Researcher: The target is a SnoaL-like domain-containing protein from leotiomyceta, a large group of fungi; the sequence may be one domain of it. Its sequence is: MDLRKFYFNYISAINTSTDLTTDLRPYVKEGLIHSHDDKTPMSVDAFVQMIRQSQKDLPGLHFGIDMLVVENDSAKEDTGNIASRIRLSYEPSPGSTQVFFEHCMYHVEEGKIARVWSVLDGAGQKWLEEHYGDKP

The binder is a 65-residue minibinder, and the first template is: FSTIDELIREAKANPTPDVKEGLRSYIYMMRSGVMSDEELERAVERFDREADAAIREARRRSGAR

Computed backbone of the complex, before any changes:
Amino acid sequence: MDLRKFYFNYISAINTSTDLTTDLRPYVKEGLIHSHDDKTPMSVDAFVQMIRQSQKDLPGLHFGIDMLVVENDSAKEDTGNIASRIRLSYEPSPGSTQVFFEHCMYHVEEGKIARVWSVLDGAGQKWLEEHYGDKP
Amino acid sequence: FSTIDELIREAKANPTPDVKEGLRSYIYMMRSGVMSDEELERAVERFDREADAAIREARRRSGAR
């Protein structure tokens, strides 16, 4: 499969969809692993809820692909790895644009994302600390 | 951005396992590296307790599984 085209289409769906559950089902496996413990499966609906919360908290959220590397598995159809640097942009107030980056890794199995690892860059983490006060 | 208390309120307003798990994952994504591991686990434990209680109550009131 063309993992670069797959990933561009996946990101485009996130950026433009008004029905994420329907629009992401072709890209995300039911029971994907995207948890802090690297073991707990989640439903597509749970994965979508996480994205919806991000969109609610970050007005005008847009995902730009800053860097993309793909690796097809030569031995398995529709299997491979994706690594990306995502430029996250949003408007915390009208006329203001904030940008930070997320580093993402994905494992694709059977033509769908089966595992996701991600981390926000230090600027994004620092901004969250300053604005939400959850950390002592 | 939503505080832990605001995320708990969202989980209570929509008391399903999918909403709970999605919001739980969101807490880890947005607060990992910002809170100490101990603080994060306490926050998640509190979130889980409140979300699970809301799910049980919703199931009891509706008679659904």
């Amino acid at each position: 499969m063309d993992l670069r085209k797959f990933y561009f289409n996946y990101i485009s769906a996130i950026n433009t969809s008004t029905d994420l559950t329907t629009d992401l089902r072709p890209y995300v496996k039911e029971g994907l692993i995207h948890s802090h413990d690297d073991k707990t499966p989640m439903s597509v609906d749970a994965f979508v809820q996480m994205i919806r919360q991000s969109q609610k908290d970050l007005p005008g959220l847009h995902f730009g692909i800053d860097m993309l590397v793909v690796e097809n598995d030569s031995a398995k159809e529709d299997t491979g790895n994706i690594a990306s640097r995502i430029r996250l942009s949003y408007e915390p107030s009208p006329g203001s644009t904030q940008v930070f980056f997320e580093h993402c890794m994905y494992h694709v199995e059977e033509g769908k994302i089966a595992r996701v690892w991600s981390v926000l860059d230090g600027a994004g983490q620092k901004w969250l600390e300053e604005h939400y006060g959850d950390k002592p | 951005f939503s505080t832990i208390d605001e995320l708990i309120r969202e989980a209570k307003a929509n008391p399903t396992p999918d909403v709970k798990e999605g919001l739980r994952s969101y807490i880890y994504m947005m607060r990992s590296g910002v809170m100490s591991d101990e603080e994060l686990e306490r926050a998640v434990e509190r979130f889980d307790r409140e979300a699970d209680a809301a799910i049980r109550e919703a199931r009891r009131r509706s008679g659904a599984r």

Where does it sit?

Modeller: On a surface built from two target helices, one running through D45, Q49, Q53 and D57, the other through Q125, L128 and Y132. Loop residues H36 to S43 and G133 to D134 edge it, and the strand residues E102 and L120 add to it. The binder's helix 2 covers most of this, helped by its first loop and helix 1. Everything said here about binding comes from a model's structure predictions; none of it has been measured in a laboratory.

Researcher: The first round is Y28R, in helix 2. What does Y28 do?

Modeller: Y28 lies against the target's H36 and hydrogen-bonds to it. The change is predicted to be harmful, to a plain degree. R28 still rests on H36 but loses that hydrogen bond, which may be the cost. Nearby, the binder's R24 gains a salt bridge with the target's D37, and S25 now touches M42, evidently without making up the difference. The template stays as it was.

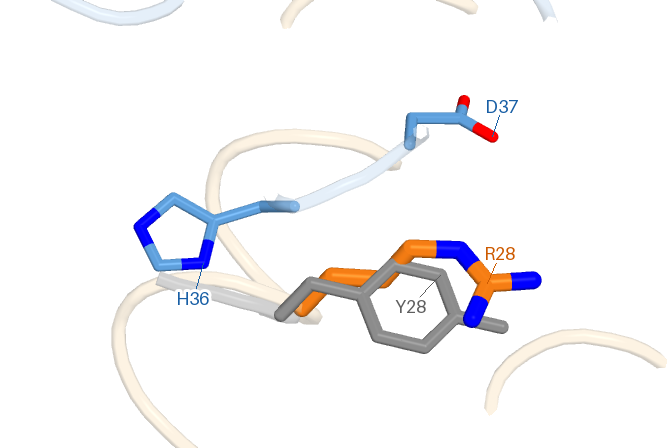
Y28R near the target's H36 and D37, with the old side chain gray, the new one orange and the target's residues blue. Each close-up shows one of several predicted models, with close polar atoms joined by dashes; the description keeps to bonds found in a majority of the models.

Researcher: Next, Y26A/V34P/E39D. The first two are in helix 2, the third in helix 3.

Modeller: Y26 packs against the target's M50, Q53 and S54 and hydrogen-bonds to D57. V34 sits on Q125 and E129, while E39 has no steady partner. Predicted affinity is far lower, and the model finds no binding arrangement it trusts, so there are no new contacts to read. A26 is too small to replace the tyrosine's contacts, and proline tends to disrupt a helix; either could be to blame, but the round can't separate them. The template is unchanged.

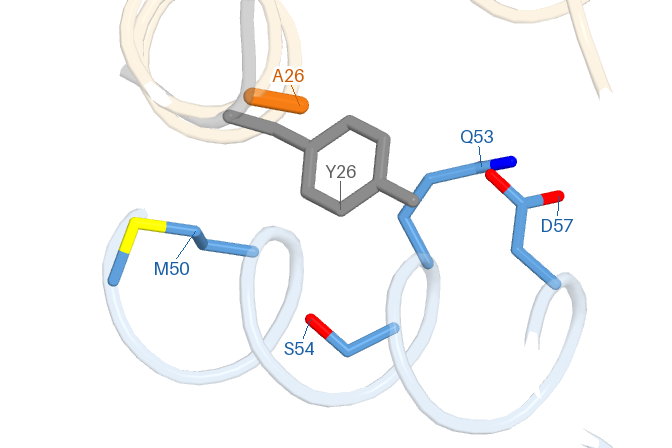
Y26A, laid onto the earlier design's pose, near the target's M50, Q53, S54 and D57.

Researcher: Then F1Y/M30V/E41P, spanning the first loop, helix 2 and helix 3.

Modeller: F1 is buried among the target's D57, L58, W127, L128 and Y132. M30 packs on L120 and L128, and E41 only grazes H36. The trio scores far below the template, again with no dependable pose. One inference is that Y1 brings a polar hydroxyl into a largely greasy pocket, but the other two changes are equally open to suspicion. The template stands.

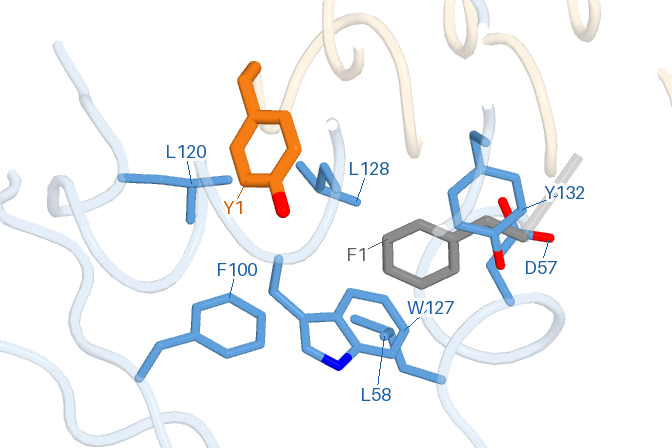
F1Y, laid onto the earlier design's pose, near the target's D57, L58, F100, L120, W127, L128 and Y132.

Researcher: What about E39R alone, in helix 3?

Modeller: E39 has no steady contact with the target. The change is predicted to be harmless, leaving the score about level, so it isn't carried forward. R39 forms a salt bridge with the target's D134 and hydrogen-bonds to the backbone of D134 and K135. Meanwhile the binder's R31 loses its own salt bridge with D134, and Y28 loses its hydrogen bond to H36. The gains and losses probably offset each other.

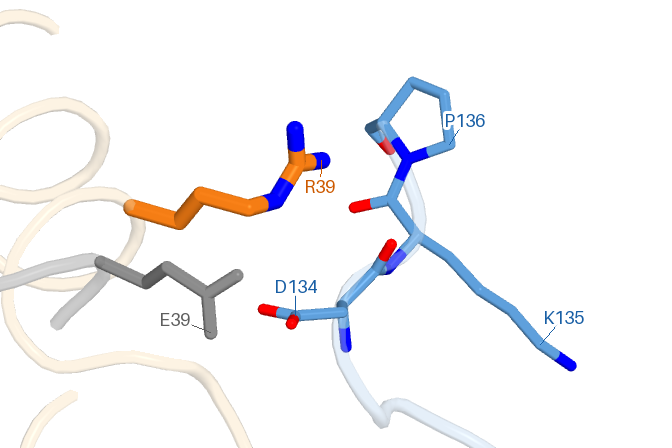
E39R near the target's D134, K135 and P136.

Researcher: S2K/G22V/M35Q comes next: first loop, helix 2, and the loop after it.

Modeller: S2 hydrogen-bonds to the target's Q53 and D57, and its backbone also bonds to D57. G22 passes close to M42, A46, Q49 and M50, and M35 packs on D134. The predicted effect is strongly negative, with no reliable pose. Valine's extra bulk may not fit where G22 runs so near the target, though nothing here isolates it. The template is kept.

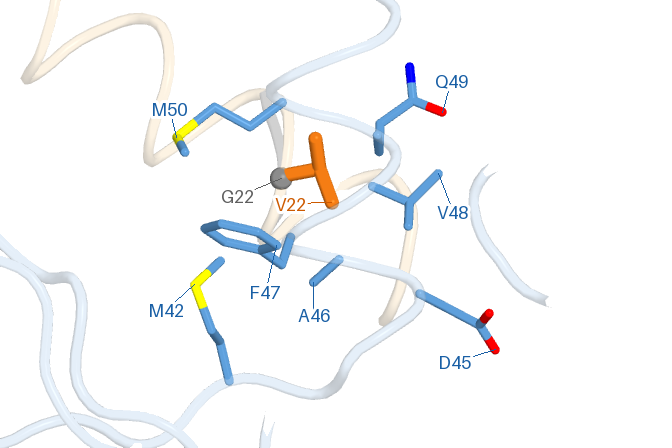
G22V, laid onto the earlier design's pose, near the target's M42, D45, A46, F47, V48, Q49 and M50.

Researcher: And F1M/Y26L/E39R?

Modeller: F1 and Y26 hold the contacts already described, with the target's W127 pocket and with M50, Q53, S54 and D57; E39 holds none. This set is predicted to weaken binding greatly, and no pose can be trusted. E39R alone is about neutral on this same template, so suspicion leans towards the other two or the combination. L26, for one, cannot make the tyrosine's hydrogen bond to D57. Nothing is carried forward.

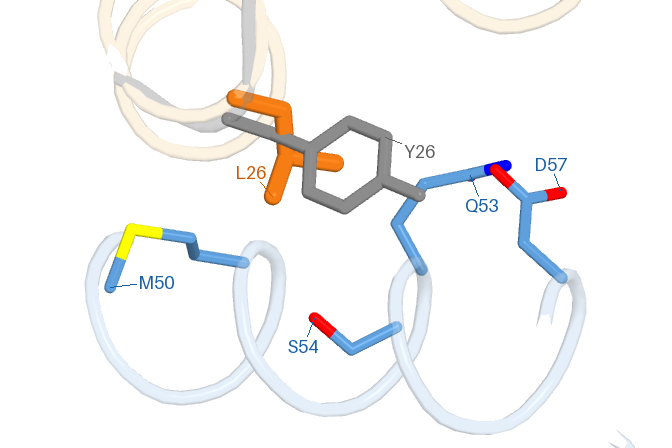
Y26L, laid onto the earlier design's pose, near the target's M50, Q53, S54 and D57.

Researcher: Now R31Y, towards the end of helix 2.

Modeller: R31 makes a salt bridge with the target's D134. The change is predicted to be helpful, by a plain margin, and becomes part of the template. Y31 packs on the target's Y132 instead, and contact between two aromatic rings may outweigh the lost charge pair. It isn't free: E21 no longer packs on M42 and A46, and Y28 loses its hydrogen bond to H36.

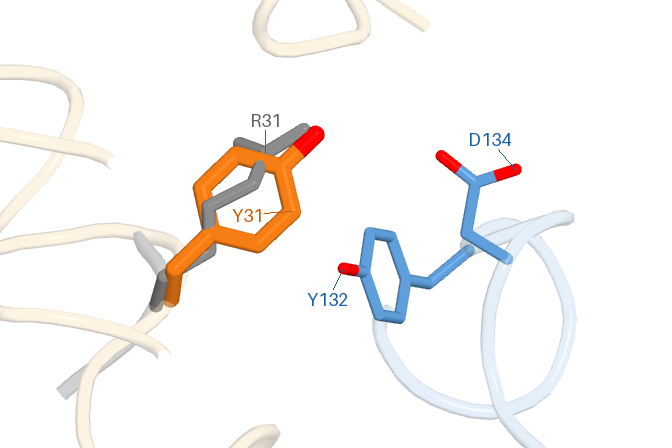
R31Y near the target's Y132 and D134.

Researcher: On that new template, E21Q, also in helix 2?

Modeller: E21 now sits only loosely near the target's T40, M42 and A46. The score barely moves, so the template remains. Yet Q21 packs on M42 and A46 and hydrogen-bonds to the backbone of P41, while the binder's R24 gains a salt bridge with D37. The contacts alone don't explain why these additions bring no predicted gain.

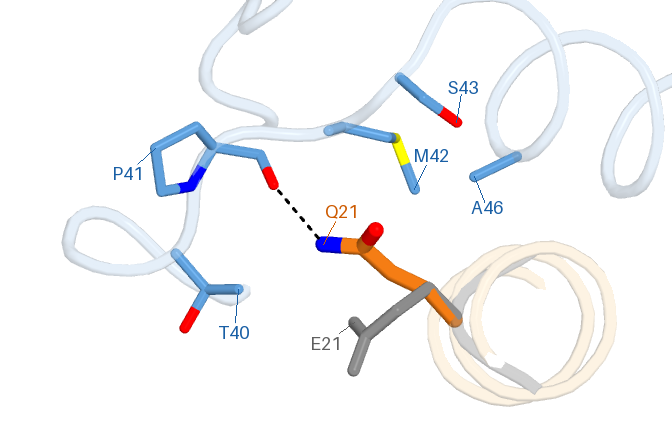
E21Q near the target's T40, P41, M42, S43 and A46.

Researcher: S2K/E10K/D18G touches the first loop, helix 1 and helix 2.

Modeller: S2 bonds to Q53 and D57 as before. E10 forms a salt bridge with the target's K56. D18 hydrogen-bonds to S43 and packs on D45 and A46, despite sharing a negative charge with D45. The trio scores far below the template, and the pose is lost. K10 would set positive against positive at K56, and G18 has no side chain to bond to S43; the round doesn't say which matters more. The template holds.

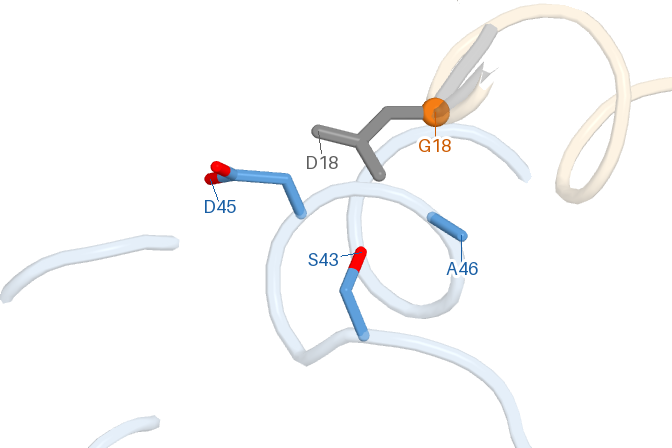
D18G, laid onto the earlier design's pose, near the target's S43, D45 and A46.

Researcher: Then S2Y by itself.

Modeller: That tests S2's hydrogen bonds to the target's Q53 and D57 directly. Predicted affinity is much lower, with no confident placement of the binder. Tyrosine is far larger than serine, and probably doesn't fit where the small side chain did. S2 stays.

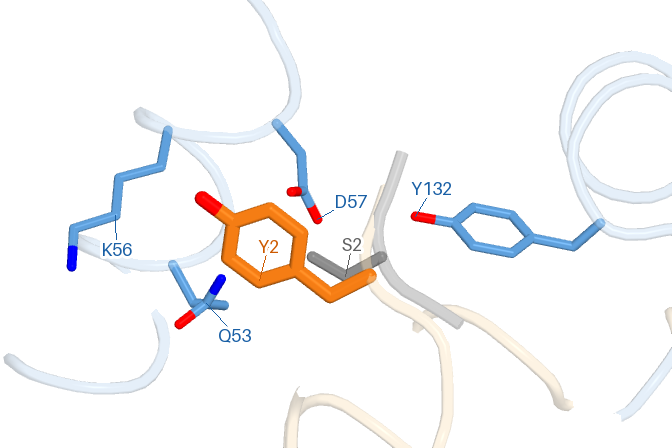
S2Y near the target's Q53, K56, D57 and Y132.

Researcher: V19I, in helix 2?

Modeller: V19 packs on the target's Q49. The change is predicted to be neutral, and the template is kept. I19 packs on Q49 just as valine does, which fits a swap between similar greasy side chains. Around it, M29 gains contact with M50 while Y26 loses it.

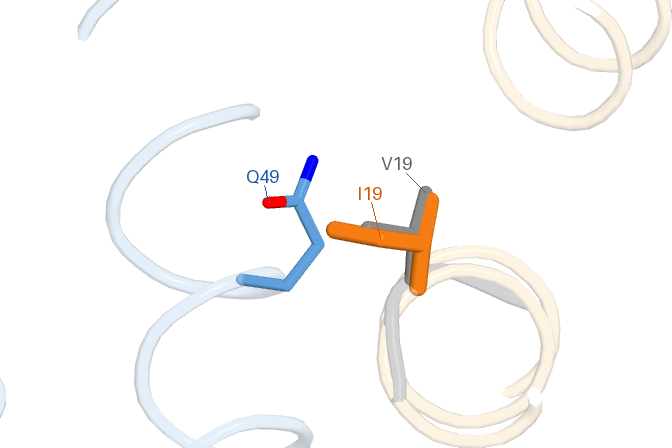
V19I near the target's Q49.

Researcher: And M29K, further along the same helix?

Modeller: M29 lies near the target's S54, E102 and L120, touching them lightly. The predicted effect is negative and large, and no pose is trustworthy. Although E102 is acidic, K29 also puts a charge beside the greasy L120, which may be the problem. M29 stays in the template.

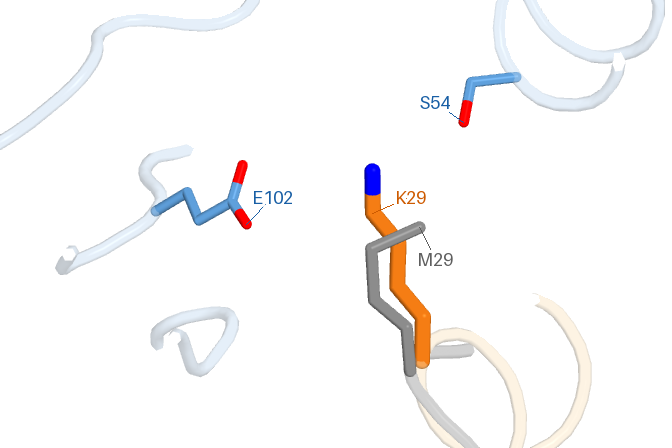
M29K, laid onto the earlier design's pose, near the target's S54 and E102.

Researcher: Next, F1M/E21Q/S25A: one change in the first loop, two in helix 2.

Modeller: F1 packs on the target's W127, L128 and Y132, E21 sits loosely by T40, M42 and A46, and S25 packs on M50. Together the changes are predicted to strengthen binding, plainly, and all three enter the template. M1 keeps W127 and L128 but drops Y132. Q21 again reaches the backbone of P41 and packs on M42 and A46, R24 pairs with D37, and A25 still packs on M50. As E21Q alone is about neutral, the gain probably needs F1M, S25A or the combination; the contacts don't settle which.

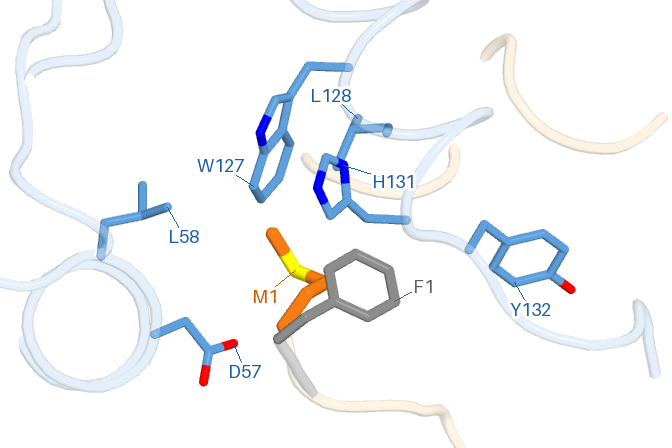
F1M near the target's D57, L58, W127, L128, H131 and Y132.

Researcher: Y28R, on the present template?

Modeller: Here Y28 packs on the target's H36 but has no hydrogen bond to it. The change scores above the template, by a plain margin, and is carried forward. R28 keeps H36 and adds a salt bridge with D37. Q21 now hydrogen-bonds to D37 and to the backbone of T40, and A25 reaches H36. The difference from the first round may be that arginine now gains a charge partner and has no hydrogen bond to give up.

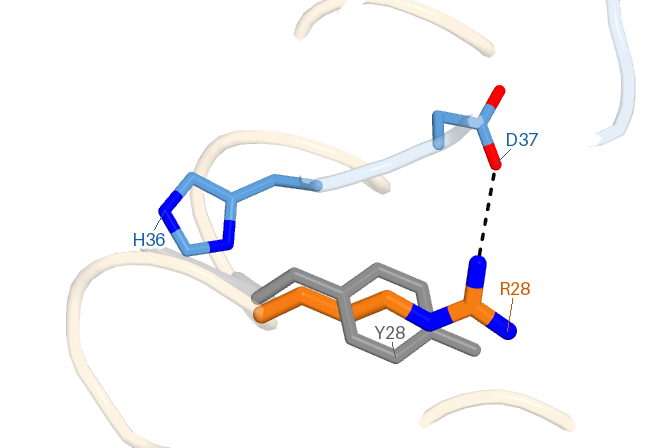
Y28R near the target's H36 and D37.

Researcher: L7V, in helix 1?

Modeller: L7 packs on the target's Q53. The change is predicted to be very harmful. V7 has no steady contact, the whole pose shifts, and M29 loses L120. Valine is shorter than leucine, so it may simply fall short of the target. The template keeps L7.

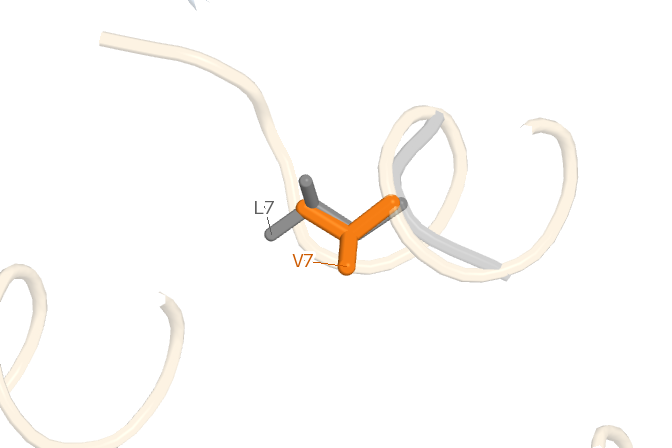
L7V, with the old binder laid onto the new pose; no target residue is close enough to be drawn.

Researcher: And D18E, in helix 2?

Modeller: D18 hydrogen-bonds to the target's S43 and packs on D45 and A46. Binding is predicted to weaken greatly. E18 touches only D45, the pose shifts, and both Q21's bonds to D37 and T40 and A25's contact with H36 disappear. The charge is the same, so the extra length is the likelier culprit. D18 stays.

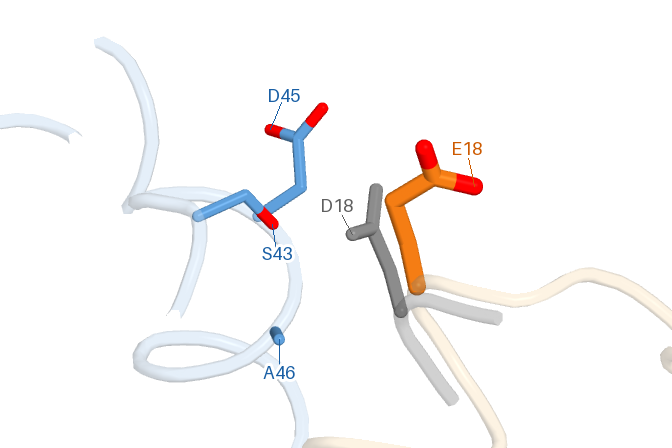
D18E near the target's S43, D45 and A46.

Researcher: Which design stands at the end?

Modeller: The template from the second Y28R round, carrying F1M/E21Q/S25A/Y28R/R31Y. It is predicted to bind far better than the starting design, and its modelled interface is confident. Its sequence is: MSTIDELIREAKANPTPDVKQGLRAYIRMMYSGVMSDEELERAVERFDREADAAIREARRRSGAR

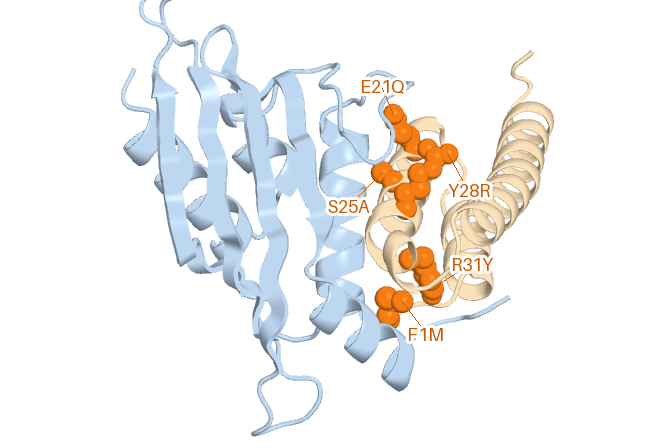
The whole final complex, target pale blue and binder pale orange, with the side chains that differ from the start as orange spheres.

Researcher: So what does this target want from a binder?

Modeller: The predictions favor a small hydrogen-bonding residue at position 2, facing the target's Q53 and D57; tyrosine there fails alone, and lysine appears only in failing sets. They favor leucine at 7 against Q53, aspartate rather than glutamate at 18 beside S43, and a greasy, uncharged side chain at 29 near L120. Position 19 accepts valine or isoleucine against Q49. An aromatic at 31 suits Y132 better than arginine's pairing with D134.

Near H36 and D37, context decides: arginine at 28 helps only once the surrounding helix has changed. Glutamine at 21 is neutral alone but finds more partners beside R28.

Other lessons are less certain, because changes came together. Keeping Y26 by D57 and an acid at 10 by K56 looks prudent, as does avoiding proline in the helices and bulk at G22. Position 1 wants a greasy side chain for W127 and L128; methionine serves in the final design, though it also appears in a failing set.